# Side-chain replacements in a nanobody against a lipoyl-binding domain-containing protein

The target, a lipoyl-binding domain-containing protein from Halobacteria, had the sequence: MREPGAMTDGTDRAAVTLAEWPDDADADEGVVVNWFAREGAHVDADASLCEVQIEKVSVDVLAPVAGTLTEVVAAEDAEFARGDTLAWISPDAG

The starting binder, a 114-residue nanobody, had the sequence: DVQLQESGGGLVQAGGSLRLSCAASGSISSFFIMGWWRQAPGKEREFVARIKDDGNIKLADSVKGRFTISIDSAENTLALQMNRLKPEDTAVYYCFAADGKKYWGQGTQVTVSS

Predicted starting complex, target first:
Amino acid sequence: MREPGAMTDGTDRAAVTLAEWPDDADADEGVVVNWFAREGAHVDADASLCEVQIEKVSVDVLAPVAGTLTEVVAAEDAEFARGDTLAWISPDAG
Amino acid sequence: DVQLQESGGGLVQAGGSLRLSCAASGSISSFFIMGWWRQAPGKEREFVARIKDDGNIKLADSVKGRFTISIDSAENTLALQMNRLKPEDTAVYYCFAADGKKYWGQGTQVTVSS
């Protein structure tokens, strides 16, 4: 029996991270170059969400799941470290 | 579906100028981001310039001060004015647009001779 007024929050949010770092990069930091979707946009799984640069290498950061891009954490020109969350996706209910 | 068509490429001497245009089949104002990427022979495609729907502009360091990106609302086109061209600017230039879904043009060749 569900209680009135209780809401399940976005506990199933998926973190957007750079999954694979270039092997030859010495730095564990990168810079966000361009976002390709705005907050609130629907994105497909594996869609390229943003372009980042790690030293001399440009890499696309992909959506881990299909859903709504609810929050951009690392804006364009922001520096980020290995493992940092760059954005949050609320996965599709399906 | 949206189609992007570039024009204005060609052969030009170093120090010269070219103006690229990109026509969109739908309203160009509907995109979150529009821009230009280029690919030289033997190289990966690289960012050149982009403009966002709020008017914010970004240019790659290699083209700052030489290239200008703009939207012509009357013509429904994205433009790239390229001044003081150098041989290293030789590439196929691609128009790009996105609002969640990404769209690429077929590209236009720019060749800068020394």

The site centred on the target's V33 to R38, a stretch running from a strand into a loop, with acidic residues such as E76 nearby. The target's F36 was contacted by the binder's F32, I33, W37 and F96, while charged binder residues paired with R38, E76 and D77. Numbering is sequential along each chain and follows no antibody scheme.

All structures were computed, and every statement about binding is a prediction drawn from a modelled interface, not a measurement. Each variant was made from the best design so far, called the current lead, and compared with it.

## 1. K58R

The binder's K58, in CDR2, hydrogen-bonded to the backbone of the target's V33 and formed a salt bridge with D77. The K58R variant was predicted to engage the target about as strongly as the current lead, still the starting design. Arginine reproduced both interactions, probably because it too is long and positively charged.

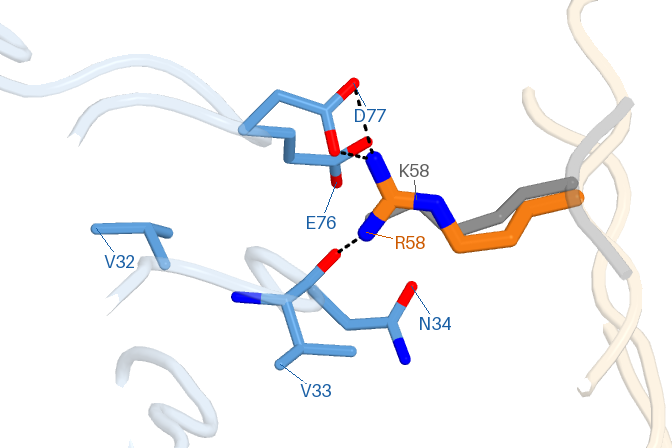
K58R near the target's V33, N34, E76 and D77, with the old side chain in gray, the new one in orange and target residues in blue. In every panel, a dashed line is a polar contact in that particular model; some don't hold up in repeat predictions, and the text doesn't count them.

## 2. I33E

The binder's I33, in CDR1, rested against the target's F36. The predicted effect of I33E on affinity was detrimental. The variant could not be placed reliably, so its contacts were unknown, but a carboxylate would plausibly be a poor neighbour for a nonpolar ring.

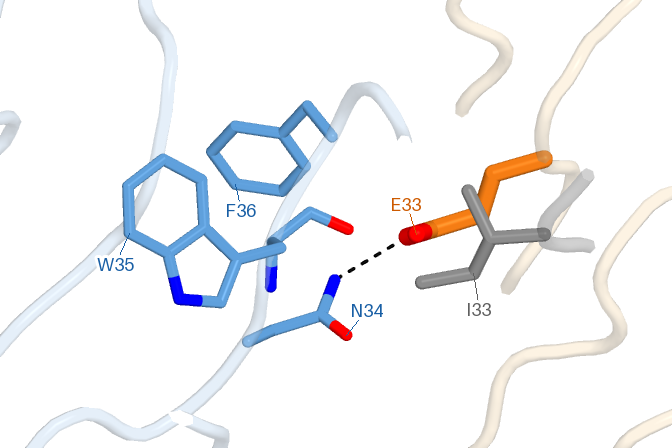
I33E beside the target's N34, W35 and F36.

## 3. R50K

The binder's R50, in CDR2, made a hydrogen bond to the target's N34 and a salt bridge with E76. In the models, R50K appeared neutral for binding. Lysine kept both interactions, suggesting that arginine's particular shape was unnecessary. Elsewhere, the binder's K102 reached the target's F36 and D60, while K58 lost its bond to V33.

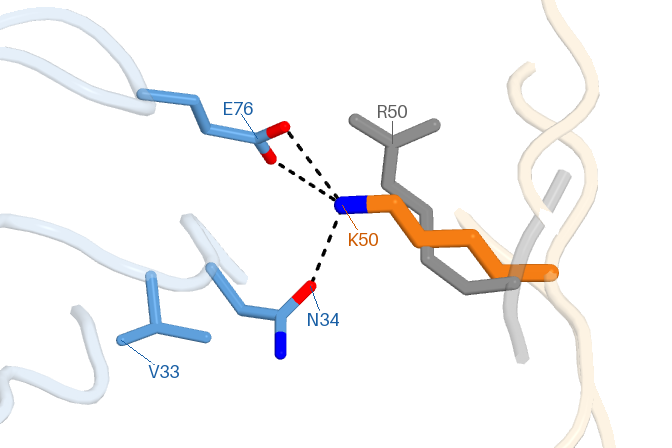
R50K with the target's V33, N34 and E76.

## 4. R50E

R50E reversed the charge of the same binder residue, which had linked the target's N34 and E76. Interaction with the target was expected to be essentially unaffected. Glutamate still hydrogen-bonded to N34, although its charge now lay close to the like charge of E76. The binder's K52 gained a bond to N34, and W37 left F36. The salt bridge from position 50 therefore seemed dispensable.

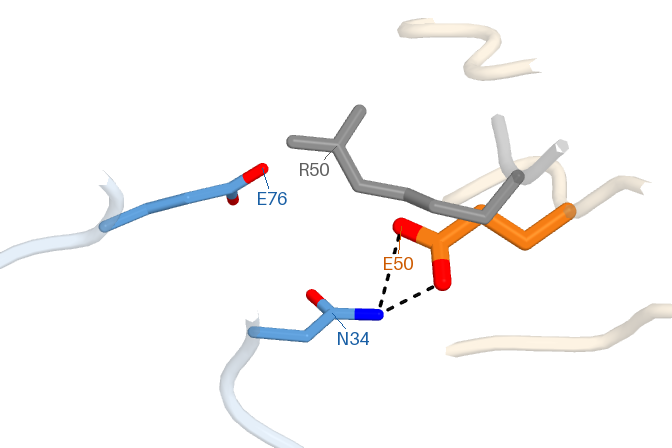
R50E with the target's N34 and E76.

## 5. F32I

The binder's F32, in CDR1, lay across the target's F36, A37 and R38. With F32I, predicted affinity worsened. Isoleucine retained only R38, and the binder's W37 also lost F36. New contacts from I33 to the target's N34 and from K102 to D60 apparently did not compensate. A short, branched side chain probably could not cover this surface as the ring had.

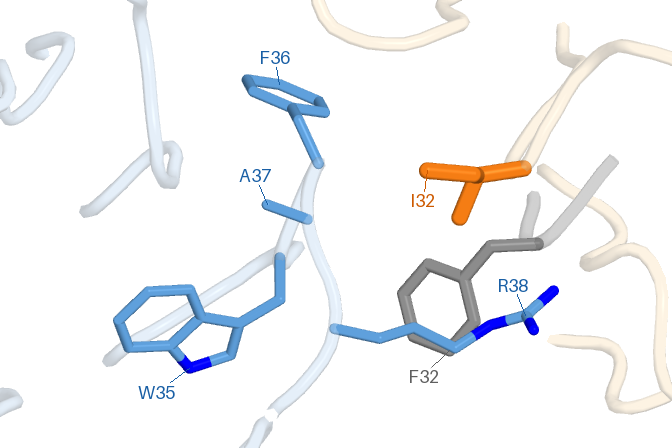
F32I against the target's W35, F36, A37 and R38.

## 6. F32W and G100W

Tryptophan replaced both the binder's F32, which covered the target's F36 to R38, and G100 in CDR3, which grazed F36, A37 and H42. The variant was predicted to engage the target less strongly than the current lead. W32 kept the phenylalanine's partners, but W100 only brushed H42, and the binder's I33 lost F36. The added bulk may have disturbed the fit, though neither replacement could be blamed alone.

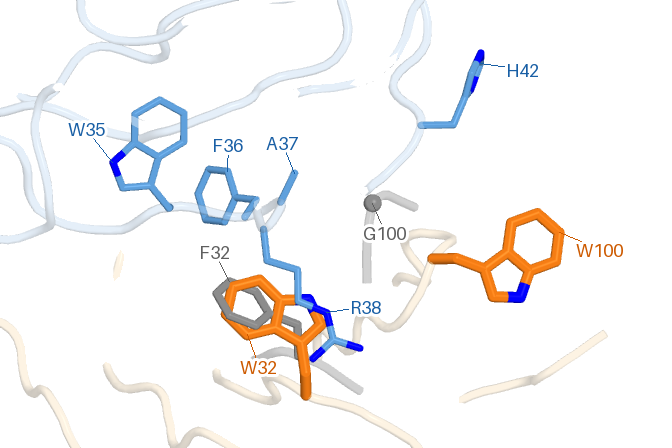
F32W and G100W with the target's F36, A37, R38 and H42.

## 7. D53N

The binder's D53, in CDR2, formed a salt bridge with the target's R38. No appreciable effect on affinity was expected from D53N. The uncharged asparagine made only slight contact with R38, while the binder's K102 gained F36. The bridge may have contributed little, as is common where water competes for charged groups.

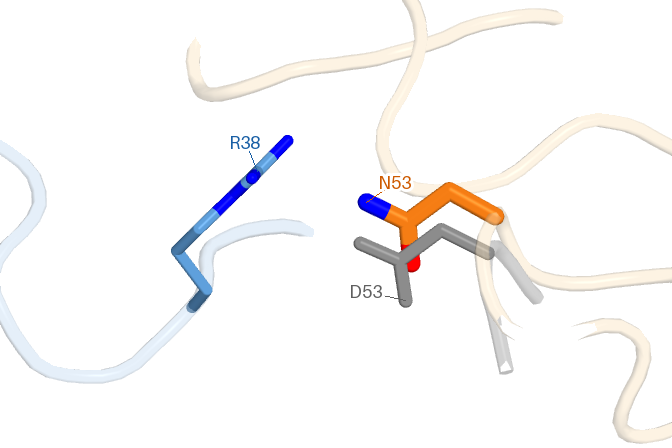
D53N beside the target's R38.

## 8. F32N and G100N

Asparagine replaced the binder's F32, which lay over the target's F36 to R38, and G100, which lightly met F36, A37 and H42. The pair appeared to compromise modelled binding. N32 merely skimmed F36 and A37. N100 contacted the target's V43 and hydrogen-bonded to both backbone and side chain of D44, and the binder's K102 gained F36 and D60. Losing the ring may have outweighed these gains, consistent with F32I, but the replacements were not separated.

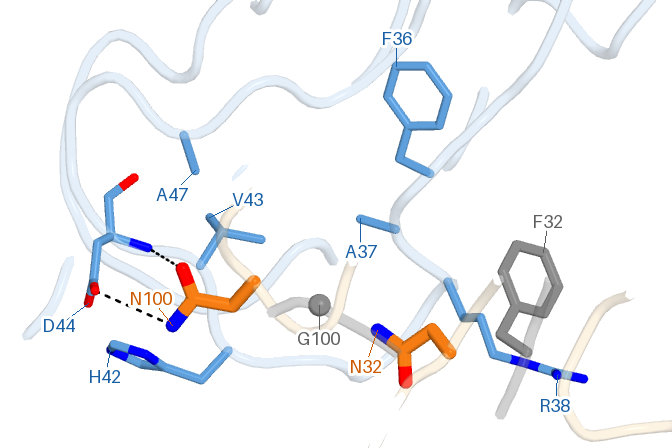
F32N and G100N with the target's F36, A37, R38, V43 and D44.

## 9. D99Q

The binder's D99, in CDR3, also formed a salt bridge with the target's R38. Under D99Q, the predicted interaction was about unchanged. Glutamine gave up the bridge and only grazed F36, while the binder's K102 paired with the target's D60. As with D53N, a single acidic partner of R38 seemed expendable.

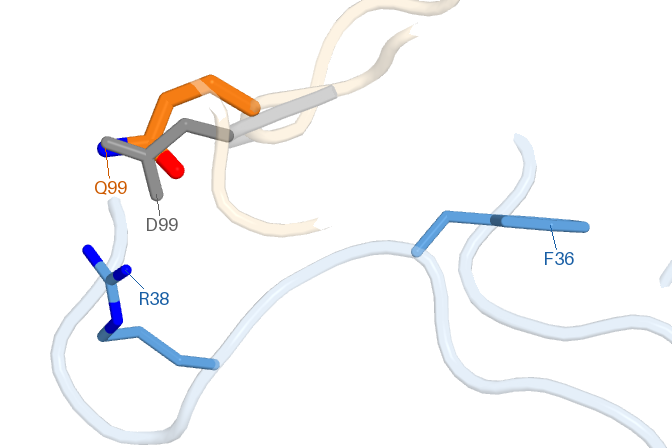
D99Q near the target's F36 and R38.

## 10. D53T and K58T

Threonine replaced the binder's D53, paired with the target's R38, and K58, which bonded to V33 and D77. Predicted affinity was maintained. T53 scarcely reached R38 and T58 had no consistent partner, while the binder's I33 gained the target's N34. The lost polar interactions thus seemed to offer little net benefit. None of the replacements up to this point was carried forward.

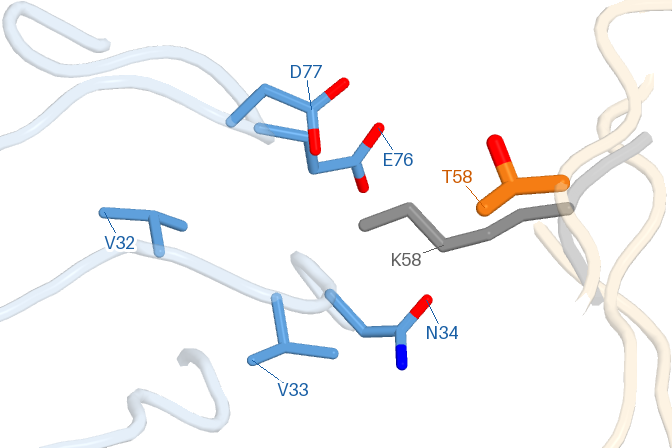
K58T near the target's V33, N34, E76 and D77.

## 11. K52F

The binder's K52, in CDR2, formed a salt bridge with the target's E76. The K52F variant was predicted to engage the target more strongly and became the current lead. Phenylalanine itself made only marginal contact with E76, which did not explain the gain. Elsewhere, the binder's I33 gained N34, and framework residue R45 contacted S58 and paired with E51, while W37 lost F36 and R50 lost its bond to N34. The benefit may have come from this wider resettling.

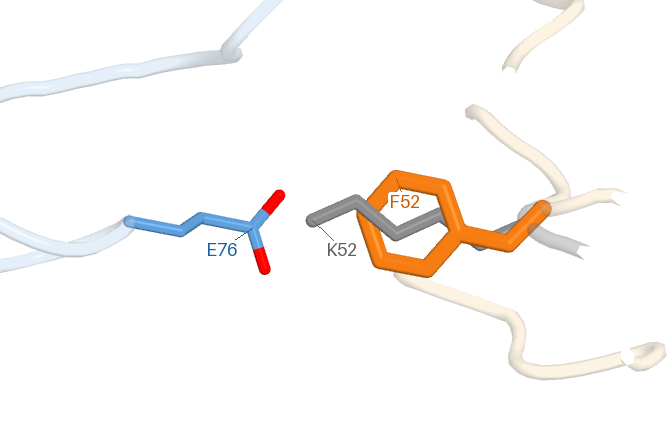
K52F beside the target's E76.

## 12. A98V

In the current lead, the binder's A98, in CDR3, sat against the target's F36. The predicted effect of A98V on affinity was severely detrimental. No dependable arrangement of the complex emerged. Valine's extra methyl groups may have crowded F36 or distorted the binder's loop, although no contacts were available to confirm this.

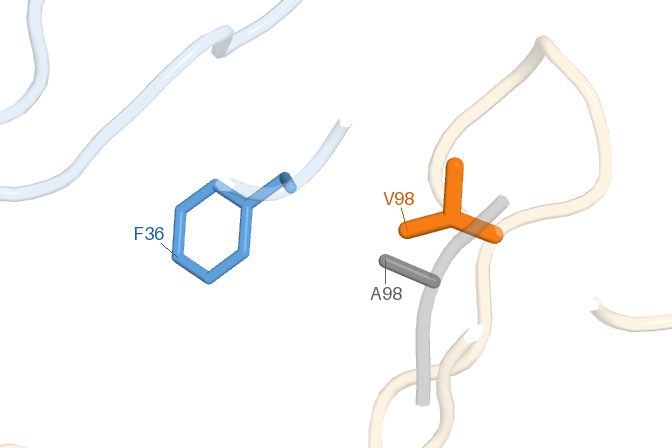
A98V beside the target's F36.

## 13. F32Q and K102I

F32Q removed the binder's ring from the target's F36 to R38, and K102I replaced a CDR3 lysine that touched F36 and paired with D60. Together they appeared to weaken modelled binding. Q32 hydrogen-bonded to the backbone of the target's H42, and I102 lay against F36 and S48. The binder's F52 gained R38 and G100 made a backbone bond with D44, but I33 lost N34, R45 lost S58 and A98 lost F36. The missing ring was again a plausible, though unisolated, cause.

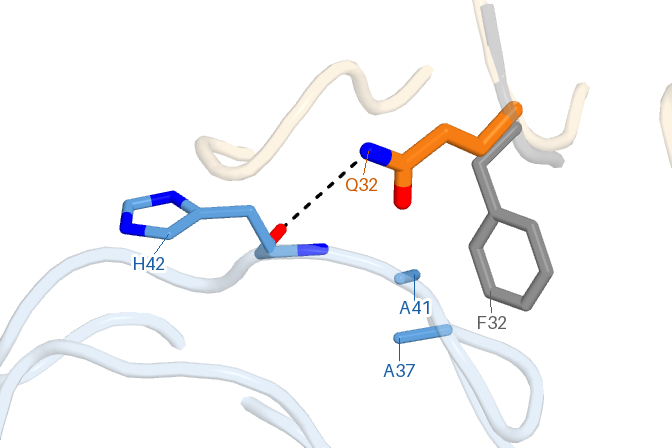
F32Q with the target's A37, A41 and H42, shown with the old binder laid onto the new pose.

## 14. K102L

K102L alone replaced the binder lysine that touched the target's F36 and paired with D60. Interaction with the target was predicted to be favoured, and this variant, which retained K52F, became the current lead. Leucine kept the F36 contact without the salt bridge, and the binder's K58 gained a bridge to E76. A wholly nonpolar side chain probably suited the aromatic ring better than a charged one.

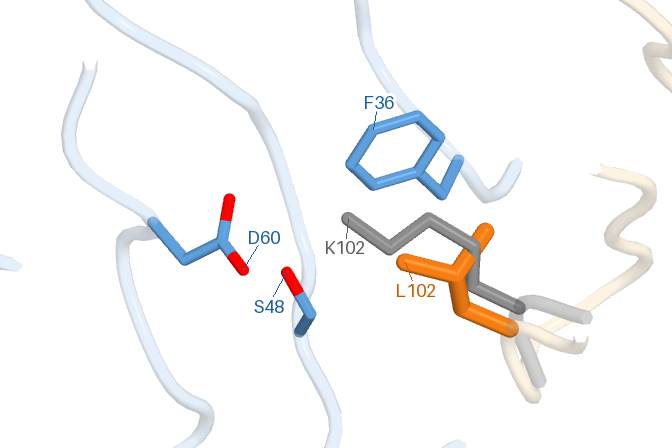
K102L with the target's F36, S48 and D60.

## 15. I33L

The binder's I33 now touched both N34 and F36 of the target. With I33L, predicted affinity worsened. Leucine kept only F36, while the binder's F47 lost N34 and R45 lost its bridge to E51. Because the two side chains are isomers, the result suggested that shape mattered here as well as hydrophobicity.

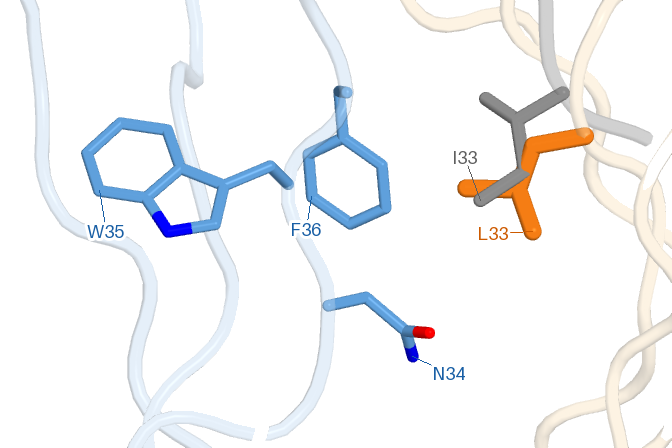
I33L beside the target's N34, W35 and F36.

## 16. F32Y and K58L

F32Y added a hydroxyl to the binder ring covering the target's F36 to R38. K58L replaced a lysine that bonded to the V33 backbone and paired with E76 and D77. The variant was predicted to engage the target more strongly and became the current lead, carrying both replacements forward.

Y32 lay against the target's A37 and A41 and hydrogen-bonded to the H42 backbone, while L58 rested on N34 and E76. The binder's F52 gained A37 and R38, and R50 regained N34. In exchange, I33 lost N34, A98 lost F36 and G100 lost a backbone bond to F36. Tyrosine may have helped by combining a ring with a hydrogen bond, and leucine by adding nonpolar contact, but their shares could not be separated.

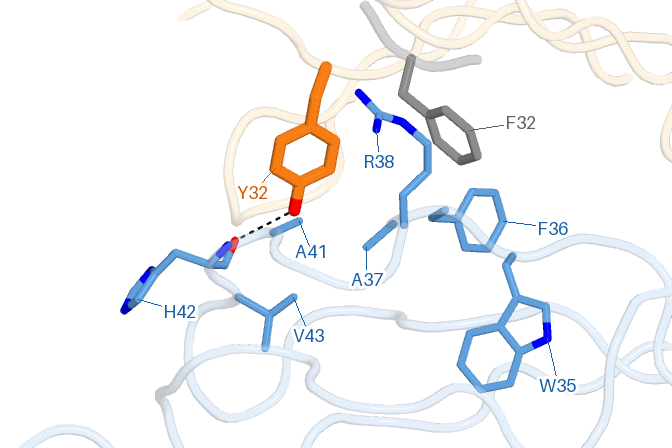
F32Y with the target's F36, A37, R38, A41 and H42.

## 17. L58I

The binder's L58 rested on the target's N34 and E76. The predicted effect of L58I on affinity was strongly detrimental, and the model could not settle on a trustworthy complex. Branching next to the backbone may have spoiled this particular fit. However, the similarly branched threonine had been tolerated in an earlier background, so the cause remained uncertain.

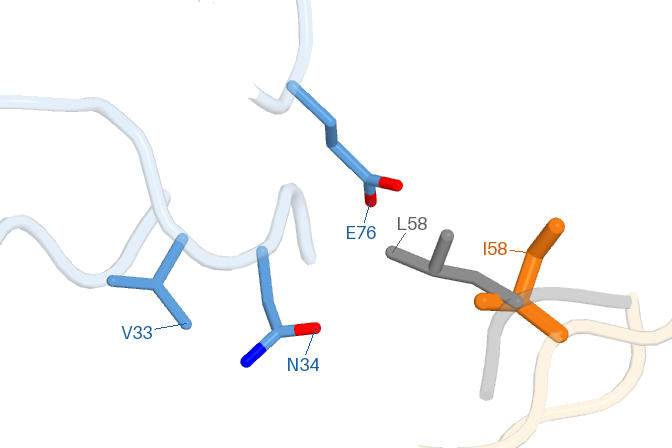
L58I with the target's V33, N34 and E76.

## 18. Y32H and R50Q

Y32H replaced the binder tyrosine that contacted the target's A37, A41 and H42, and R50Q replaced the arginine linking N34 and E76. The pair appeared to compromise modelled binding severely, and the binder's placement was too uncertain to assign contacts. Earlier tolerance at position 50 pointed tentatively to the smaller, more polar histidine, but that tolerance had been seen in a different background.

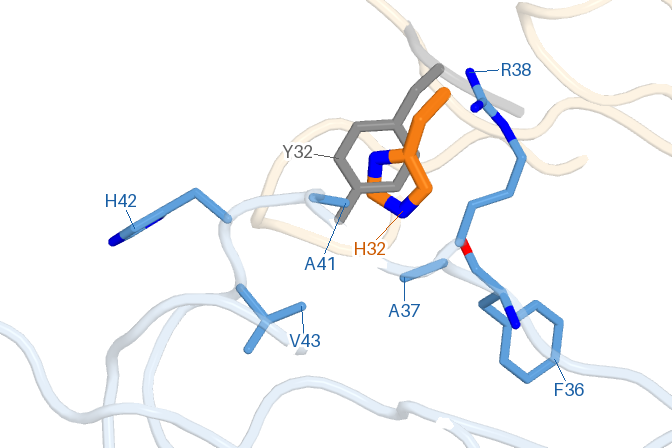
Y32H near the target's A37, A41 and H42, shown with the variant laid onto the earlier design's pose.

## The final design and what the target favoured

The best design overall was variant 16, carrying F32Y, K52F, K58L and K102L. It was predicted to bind far better than the starting design, and its interface was modelled with confidence.

Its sequence was: DVQLQESGGGLVQAGGSLRLSCAASGSISSFYIMGWWRQAPGKEREFVARIFDDGNILLADSVKGRFTISIDSAENTLALQMNRLKPEDTAVYYCFAADGKLYWGQGTQVTVSS

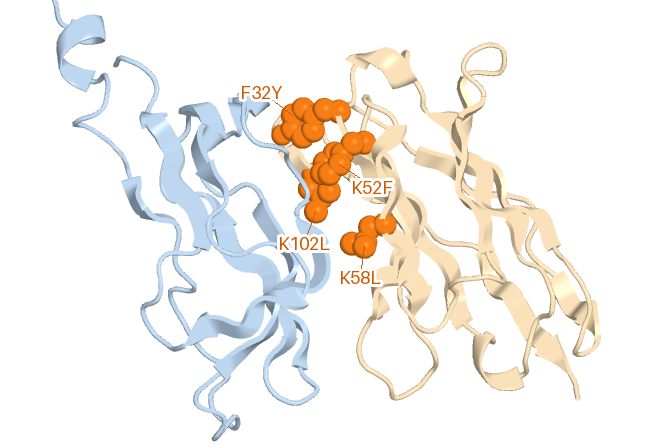
The whole final complex, with the target in pale blue, the binder in pale orange and side chains differing from the start as orange spheres.

The predictions favoured a closely fitted, nonpolar surround for the target's F36, supplied by the binder's I33, F96 and L102, with a small alanine retained at 98. At binder position 32 they favoured phenylalanine or, alongside L58, tyrosine reaching the target's H42 backbone. Phenylalanine was favoured at 52, where it finally lay against the target's A37 and R38, while L58 and framework F47 covered the region around N34. Glycine remained at 100, making a backbone bond with the target's D44, although its replacements were never tested alone.

The salt bridges from binder positions 50, 53, 58 and 99 appeared dispensable in the starting background, and every predicted gain involved exchanging a lysine for a hydrophobic residue. Hydrophobicity alone was not enough, however. The predictions argued against isoleucine at 32 or 58, valine at 98, and leucine or glutamate at 33, and more tentatively against small or polar substitutes for the ring at 32.